The target was a winged helix-turn-helix domain-containing protein from Halobacteriales.

Target sequence: MSERQPAEWMCNLDERIMELLKREGWATARHIERTMRMNASKGRSYERLRMLTYAGLVAPIFEDSTMYELTREGQMYLAGELDAQHQPRPNPQAV

Starting antibody Fv, numbered sequentially along each chain: VH: EVQLVQSGAEVKKPGSSVKVSCKASGYNFRVYSMHWVRQAPGQGLEWIGYILAIIDLKKYAQKFQGRVTLTSDKSTSTAYMELSSLRSEDTAVYYCARVRPTEGYMGVWGQGTTVTVSS VL: DIQMTQSPSSLSASVGDRVTITCRASEHVANFVSWYQQKPGKVPKLLIYNANNLYEGVPSRFSGSGSGTDFTLTISSLQPEDVATYYCQHDLFMRYTFGQGTRLEIK

Here is the predicted structure of the unmutated complex.
């Protein structure tokens, strides 16, 4: 079994978010806040979603704002099939 | 029909700035990223960066960091690329192209905008 | 940044020939490679995405293969209208790099 290879800037909430997206297909920051058993306020979840979007691991879908899904990269990351270890920290000016 | 229509050709002096527009129609502008690619005469394609309008997220190629600014106007479905401190090497055709982030490929391109930088 | 190196830089072939263009990534890019065709004076046009998927409306004589670092675009039977420059491009993690291009001409 392949082990995930997270980047240094990724945190536990990022993993839980991507796992939720894999299970449910999509989520909003509000849905993450409502369903997570860890500190996942809507604001914090939104900031993680923006970082994950910059990194190419999730993407907003064509609906109104706040709905996100996994990218191809996000799916492969969770399966341990894609190395995110050396992806640069998202640029604060861009996020 | 999906279309990207770019602003007209520009002639600029070194040291000035240029702002190219790309007006999108026929799709949900907010959830597709708009990419910018340039091509100097006789040269290959060079990626500049993108903007994802729904969350105002931007990424730039390192070469252009600090000189390029990408913006969008969601109400007019228009993306803008501004390049500052122009040099003769910036003479090129500038393209916009849309990308769905979950797919990654550039399926739809604008017609291109020629920017000429000369003294 | 991940570099994309194409071979050859240019080639000439006869109508009906099988043409192969290769692209090597400096790092593993999974299958996240696209191929574009740019005819003289025209905008680039997508041919292949995700290494081996034919884009809508593209003739079936075009095909792509590869994964990881080595990728190939094949034209099974060259036609006169295939005179163009061909570019590979990766998009891994929403980071984009084009190859330098391969110019294809008819003998």

All structures and outcomes here came from computational prediction, and none was measured in an experiment.

The first step swapped heavy leucine 57 to histidine in CDR-H2, where the leucine had rested against target Thr53, Tyr54 and Val95. The calculation strongly disfavored it, and the starting antibody remained the working design. No reliable complex emerged, perhaps because a polar, rigid imidazole suited this largely nonpolar patch poorly.

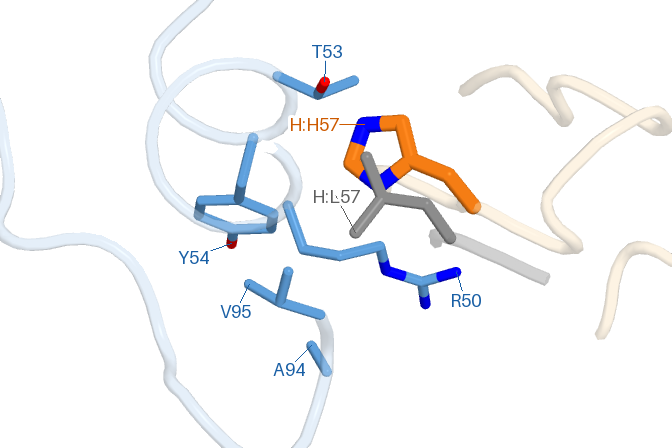
Heavy leucine 57 to histidine, with the old side chain gray, the new one orange, and target residues including Thr53, Tyr54 and Val95 blue. In every panel, a dashed line is a polar contact in that particular model; a bond that most other predictions lack is treated as absent in the text.

In the same loop, heavy leucine 52 to lysine replaced a side chain that lay on target Pro60. This was predicted to be very damaging and was dropped. The variant could not be placed with confidence. A proline ring offers a hydrocarbon surface, which probably gave the lysine's charge nothing in return for lost water.

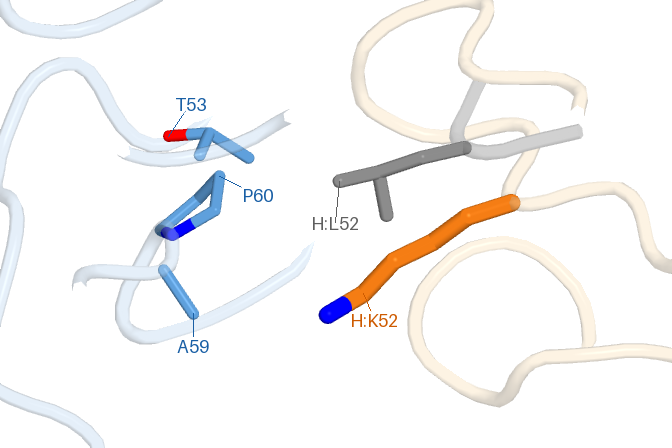
Heavy leucine 52 to lysine, beside target Thr53, Ala59 and Pro60.

Light phenylalanine 32 to asparagine removed a CDR-L1 ring that had spanned target Arg72, Glu73 and Met76. The swap was disfavored by the calculation, so the phenylalanine stayed. The asparagine hydrogen-bonded to target Glu73, and light Leu92 also came against that glutamate, but these gains apparently fell short of broad packing across three side chains.

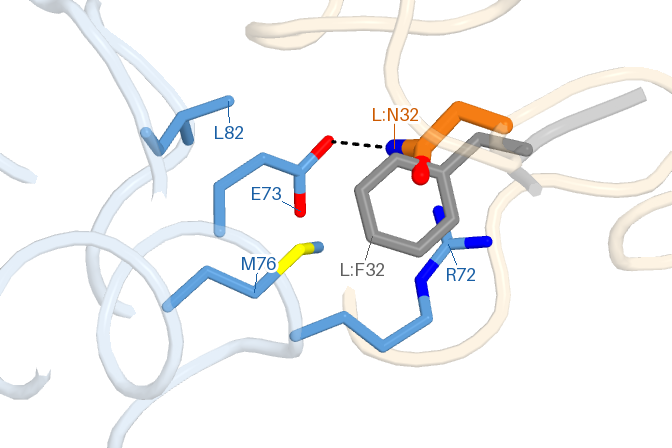
Light phenylalanine 32 to asparagine, with target Arg72, Glu73, Met76 and Leu82.

The next step paired heavy lysine 59 to arginine with heavy arginine 100 to threonine. The CDR-H2 lysine had leaned on target Tyr54 and hydrogen-bonded to its backbone, while the CDR-H3 arginine had no consistent partner on the target. The calculation heavily disfavored the pair, and neither was kept. The bulkier guanidinium may have fitted poorly at position 59, but without a dependable structure or separate swaps, the cause stayed open.

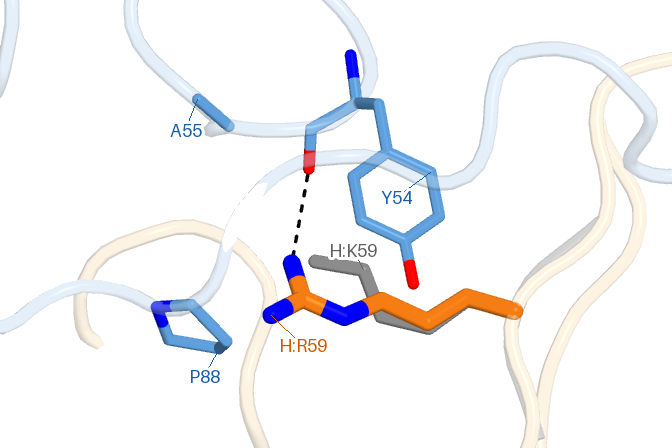
Heavy lysine 59 to arginine, near target Tyr54, Ala55 and Pro88.

In CDR-H1, heavy asparagine 28 to serine shortened a residue that had only grazed target Phe62 and Glu63. Predicted to be advantageous, it entered the working design. The serine formed a hydrogen bond to target Glu63, suggesting that a compact hydroxyl met the carboxylate more easily than the larger amide had.

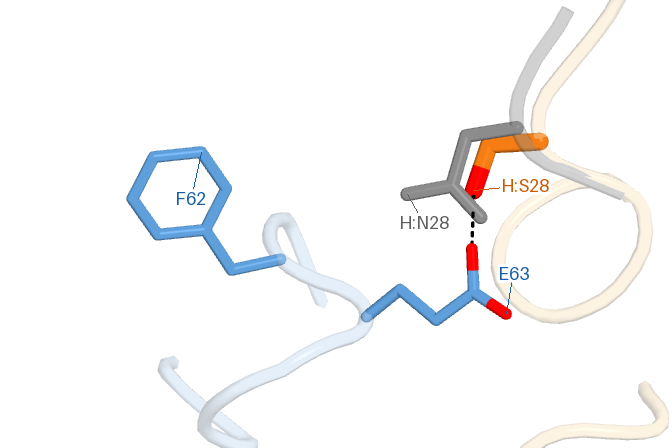
Heavy asparagine 28 to serine, with target Phe62 and Glu63.

Heavy threonine 102 to alanine trimmed a CDR-H3 side chain that sat against target Glu69 and Thr71. The swap was predicted to be tolerated, without benefit, and the threonine was retained. Alanine merely brushed that surface, and heavy Pro101 lost its contact with target Ala59. Heavy Arg100, however, gained a salt bridge to target Glu69, which may have offset the lost packing.

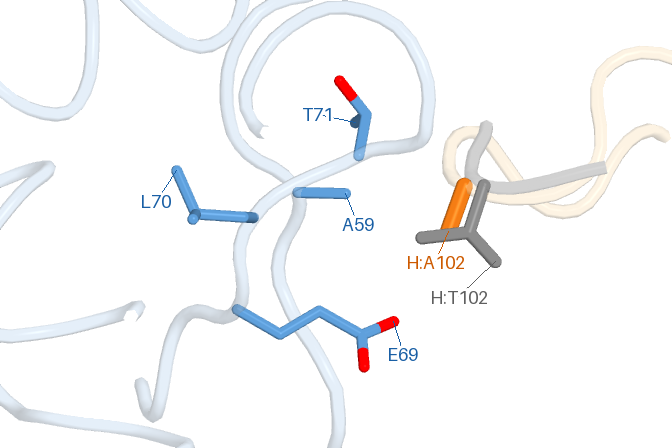
Heavy threonine 102 to alanine, among target Ala59, Glu69, Leu70 and Thr71.

Heavy leucine 57 to glycine came together with light aspartate 91 to glutamate. The leucine had covered target Thr53, Tyr54 and Val95, and the CDR-L3 aspartate had formed a salt bridge with target Arg72 while lying near the like-charged Glu73. The combination was predicted to be severely damaging and was discarded. It yielded no trustworthy arrangement. Loss of the leucine's packing would agree with the earlier histidine result, although the longer acid could also have contributed.

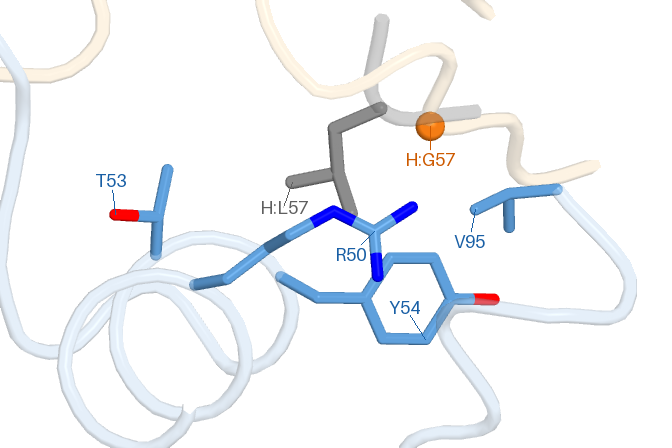
Heavy leucine 57 to glycine, with target Arg50, Thr53, Tyr54 and Val95.

Another step combined heavy lysine 58 to arginine in CDR-H2 with light methionine 94 to lysine in CDR-L3. The old lysine had scarcely reached target Tyr54, and the methionine had lain against target Gly56. The calculation favored the pair, and both joined the working design. Heavy Arg58 now packed against target Val95, whereas light Lys94 only skimmed target Gly56 and Glu73. CDR-H3 gave up packing with target Ala59 and Thr71 and a backbone hydrogen bond to Arg72. The arginine's reach toward the target's C-terminus may have helped, but these mixed changes did not clearly explain the gain, and neither swap was tried alone.

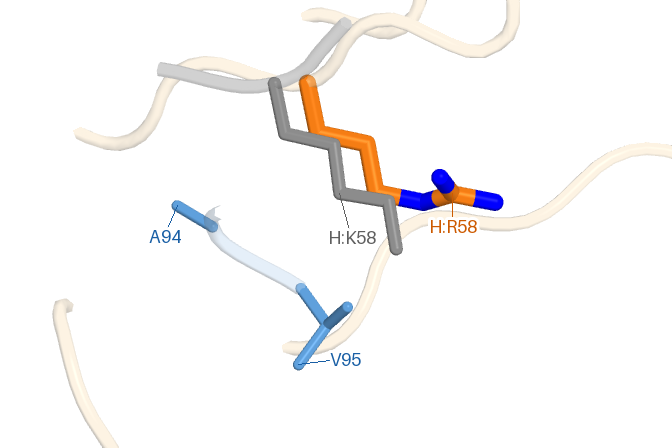
Heavy lysine 58 to arginine, beside target Ala94 and Val95.

Heavy serine 28 to asparagine, a reversal, was then coupled with light phenylalanine 93 to proline. The serine had bonded to target Glu63. The CDR-L3 phenylalanine had nestled among target Leu57, Glu73, Leu82, Ala84 and Gln87, with its backbone hydrogen-bonded to Glu73. Strongly disfavored by the calculation, the step left the working design unchanged. No convincing complex was found. Proline lacks both the aromatic ring and a backbone NH, making it a plausible cause, though the reversal also undid an earlier gain.

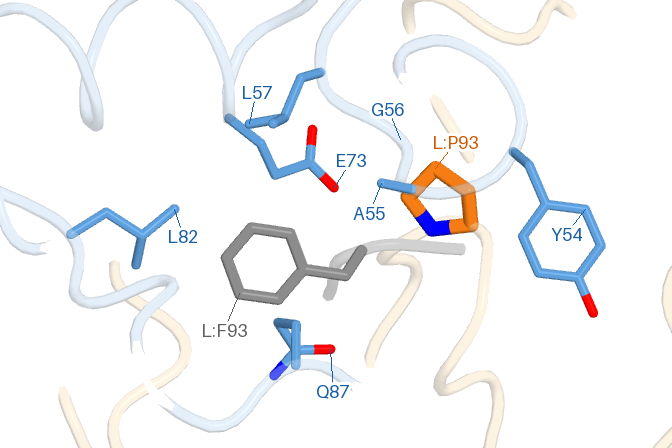
Light phenylalanine 93 to proline, overlaid on the earlier design's pose, with target residues including Leu57, Glu73, Leu82 and Gln87.

Heavy tyrosine 50 to arginine and light asparagine 50 to glutamate put a charge into the second CDR of each chain. The tyrosine had made glancing contact with target Thr53 and Tyr54, and the asparagine had hydrogen-bonded to target Arg72. Together they were predicted to be highly damaging and were set aside. The resulting geometry was too uncertain to read. An acid near target Arg72 looked reasonable, but its length, or the new arginine beside the nonpolar patch, might have been costly.

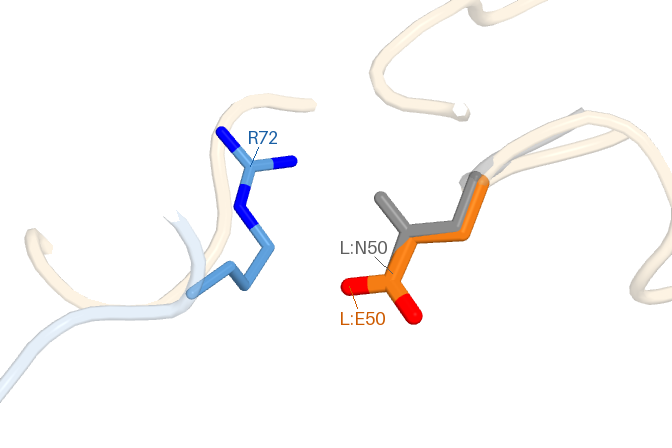
Light asparagine 50 to glutamate, overlaid on the earlier design's pose, with target Arg72.

Heavy arginine 30 to glutamate reversed the charge of a CDR-H1 residue lying against target Glu63. The calculation was essentially indifferent, and the arginine stayed. The glutamate kept the contact despite bringing two negative charges close together, possibly because water screened them.

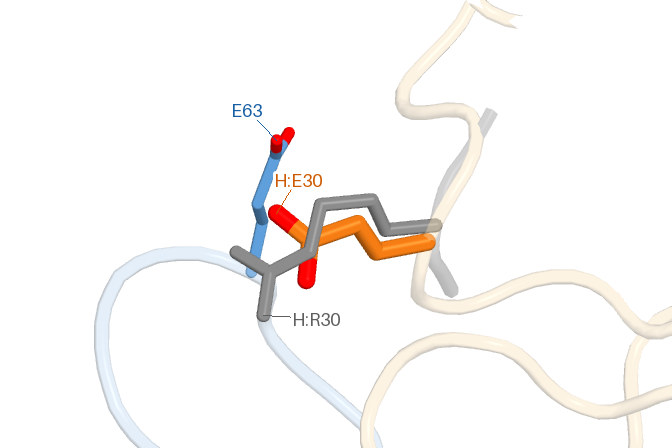
Heavy arginine 30 to glutamate, next to target Glu63.

Nearby, heavy serine 28 to glycine removed the side chain of the residue hydrogen-bonded to target Glu63. This was predicted to be tolerated, with no advantage, so the working design kept serine. Glycine hardly touched the glutamate. Since the bond could go at no evident cost, serine's earlier benefit may have owed more to small size, or to removing asparagine, than to the hydroxyl.

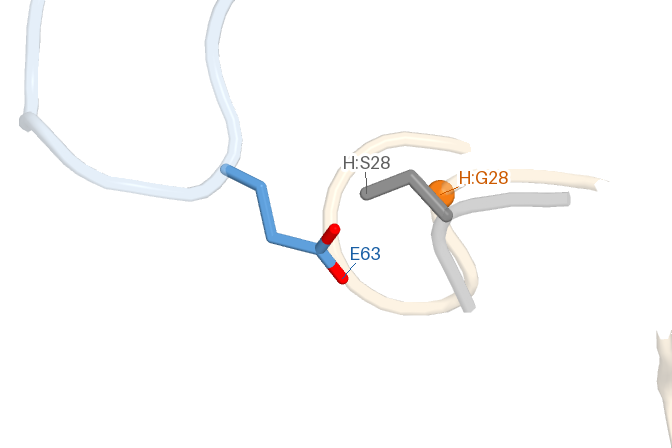
Heavy serine 28 to glycine, next to target Glu63.

Light asparagine 31 to aspartate altered a CDR-L1 residue that had made no lasting contact with the target. The swap was favored by the calculation and carried forward. The aspartate formed a salt bridge with target Arg72, and adding a complementary charge with almost no change in shape was the likely benefit. Elsewhere, heavy Arg58 shifted from target Val95 to Ala94, where it packed and made a hydrogen bond between backbones, and light Phe93 regained contact with target Asp83. Heavy Arg30 and light Ala30 lost their packing against target Glu63 and Met76, respectively.

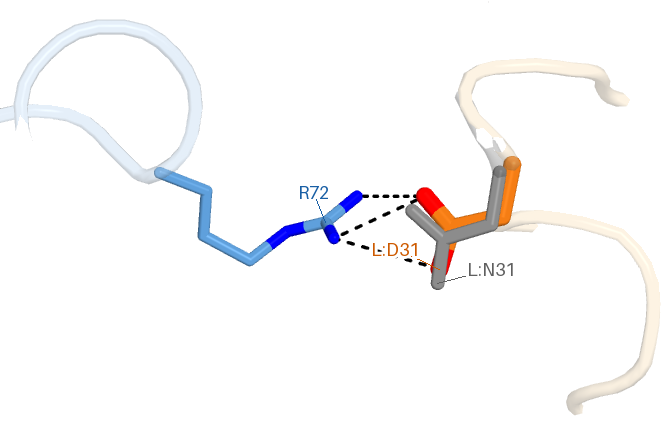
Light asparagine 31 to aspartate, with target Arg72.

Light phenylalanine 93 to arginine replaced the residue enclosed by target Leu57, Glu73, Leu82, Asp83, Ala84 and Gln87. The calculation sharply disfavored it, and the ring was retained. No credible binding mode was predicted. Despite the acids around it, this pocket seemed to need a flat, nonpolar group more than a positive charge.

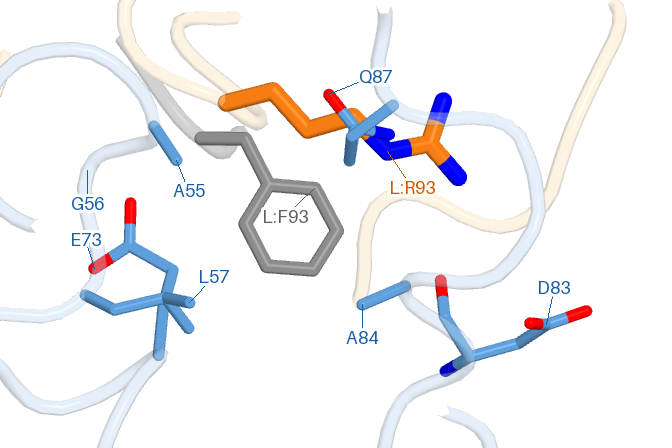
Light phenylalanine 93 to arginine, overlaid on the earlier design's pose, with target residues including Leu57, Glu73, Asp83 and Ala84.

Heavy isoleucine 55 to alanine accompanied light phenylalanine 93 to glycine. The CDR-H2 isoleucine had touched target Thr53 and made a backbone hydrogen bond to Arg50, while the phenylalanine had filled its pocket and bonded through its backbone to target Glu73. The two were predicted to be very damaging and were not adopted. The model could not settle on a complex. An emptied pocket would fit the other results at light position 93, but the isoleucine's share could not be separated.

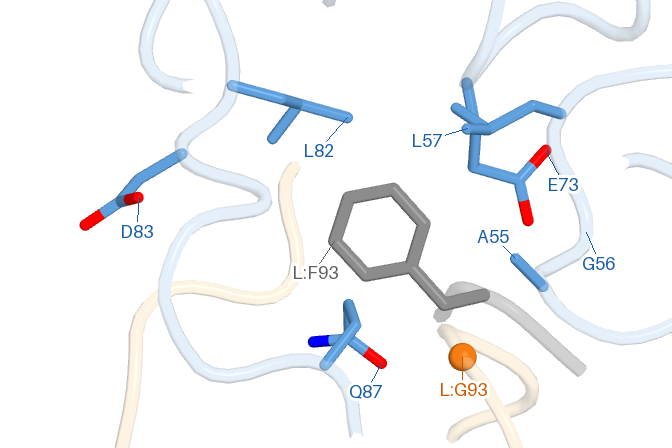
Light phenylalanine 93 to glycine, overlaid on the earlier design's pose, with target residues including Leu57, Glu73, Leu82 and Gln87.

The best design overall carried heavy asparagine 28 to serine, heavy lysine 58 to arginine, light asparagine 31 to aspartate and light methionine 94 to lysine. The calculation strongly favored it over the start, and its interface was predicted with confidence.

Final design: VH: EVQLVQSGAEVKKPGSSVKVSCKASGYSFRVYSMHWVRQAPGQGLEWIGYILAIIDLRKYAQKFQGRVTLTSDKSTSTAYMELSSLRSEDTAVYYCARVRPTEGYMGVWGQGTTVTVSS VL: DIQMTQSPSSLSASVGDRVTITCRASEHVADFVSWYQQKPGKVPKLLIYNANNLYEGVPSRFSGSGSGTDFTLTISSLQPEDVATYYCQHDLFKRYTFGQGTRLEIK

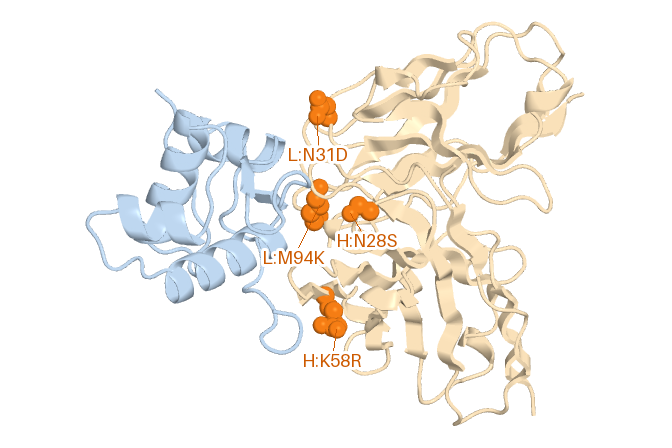
The whole final complex, with the target pale blue, the binder pale orange and the side chains that differ from the start as orange spheres.

Against this target, the predictions favored nonpolar packing from both chains. On the heavy chain, that meant Leu52 on target Pro60 and Leu57 on target Thr53, Tyr54 and Val95. On the light chain, it meant aromatic rings, with Phe93 in the pocket around target Leu57 and Leu82, and Phe32 across target Arg72, Glu73 and Met76. Heavy Ile55 and Lys59 added packing and hydrogen bonds, although neither was changed alone.

Around these contacts, the predictions favored a short acid at light position 31 facing target Arg72, a small residue at heavy position 28, and heavy Arg58 with light Lys94 as a pair. Heavy positions 30 and 102 each tolerated the one substitute tried. The swaps to avoid, by these calculations, were those that made the central leucines and phenylalanines polar or charged, and probably those that stripped away their bulk.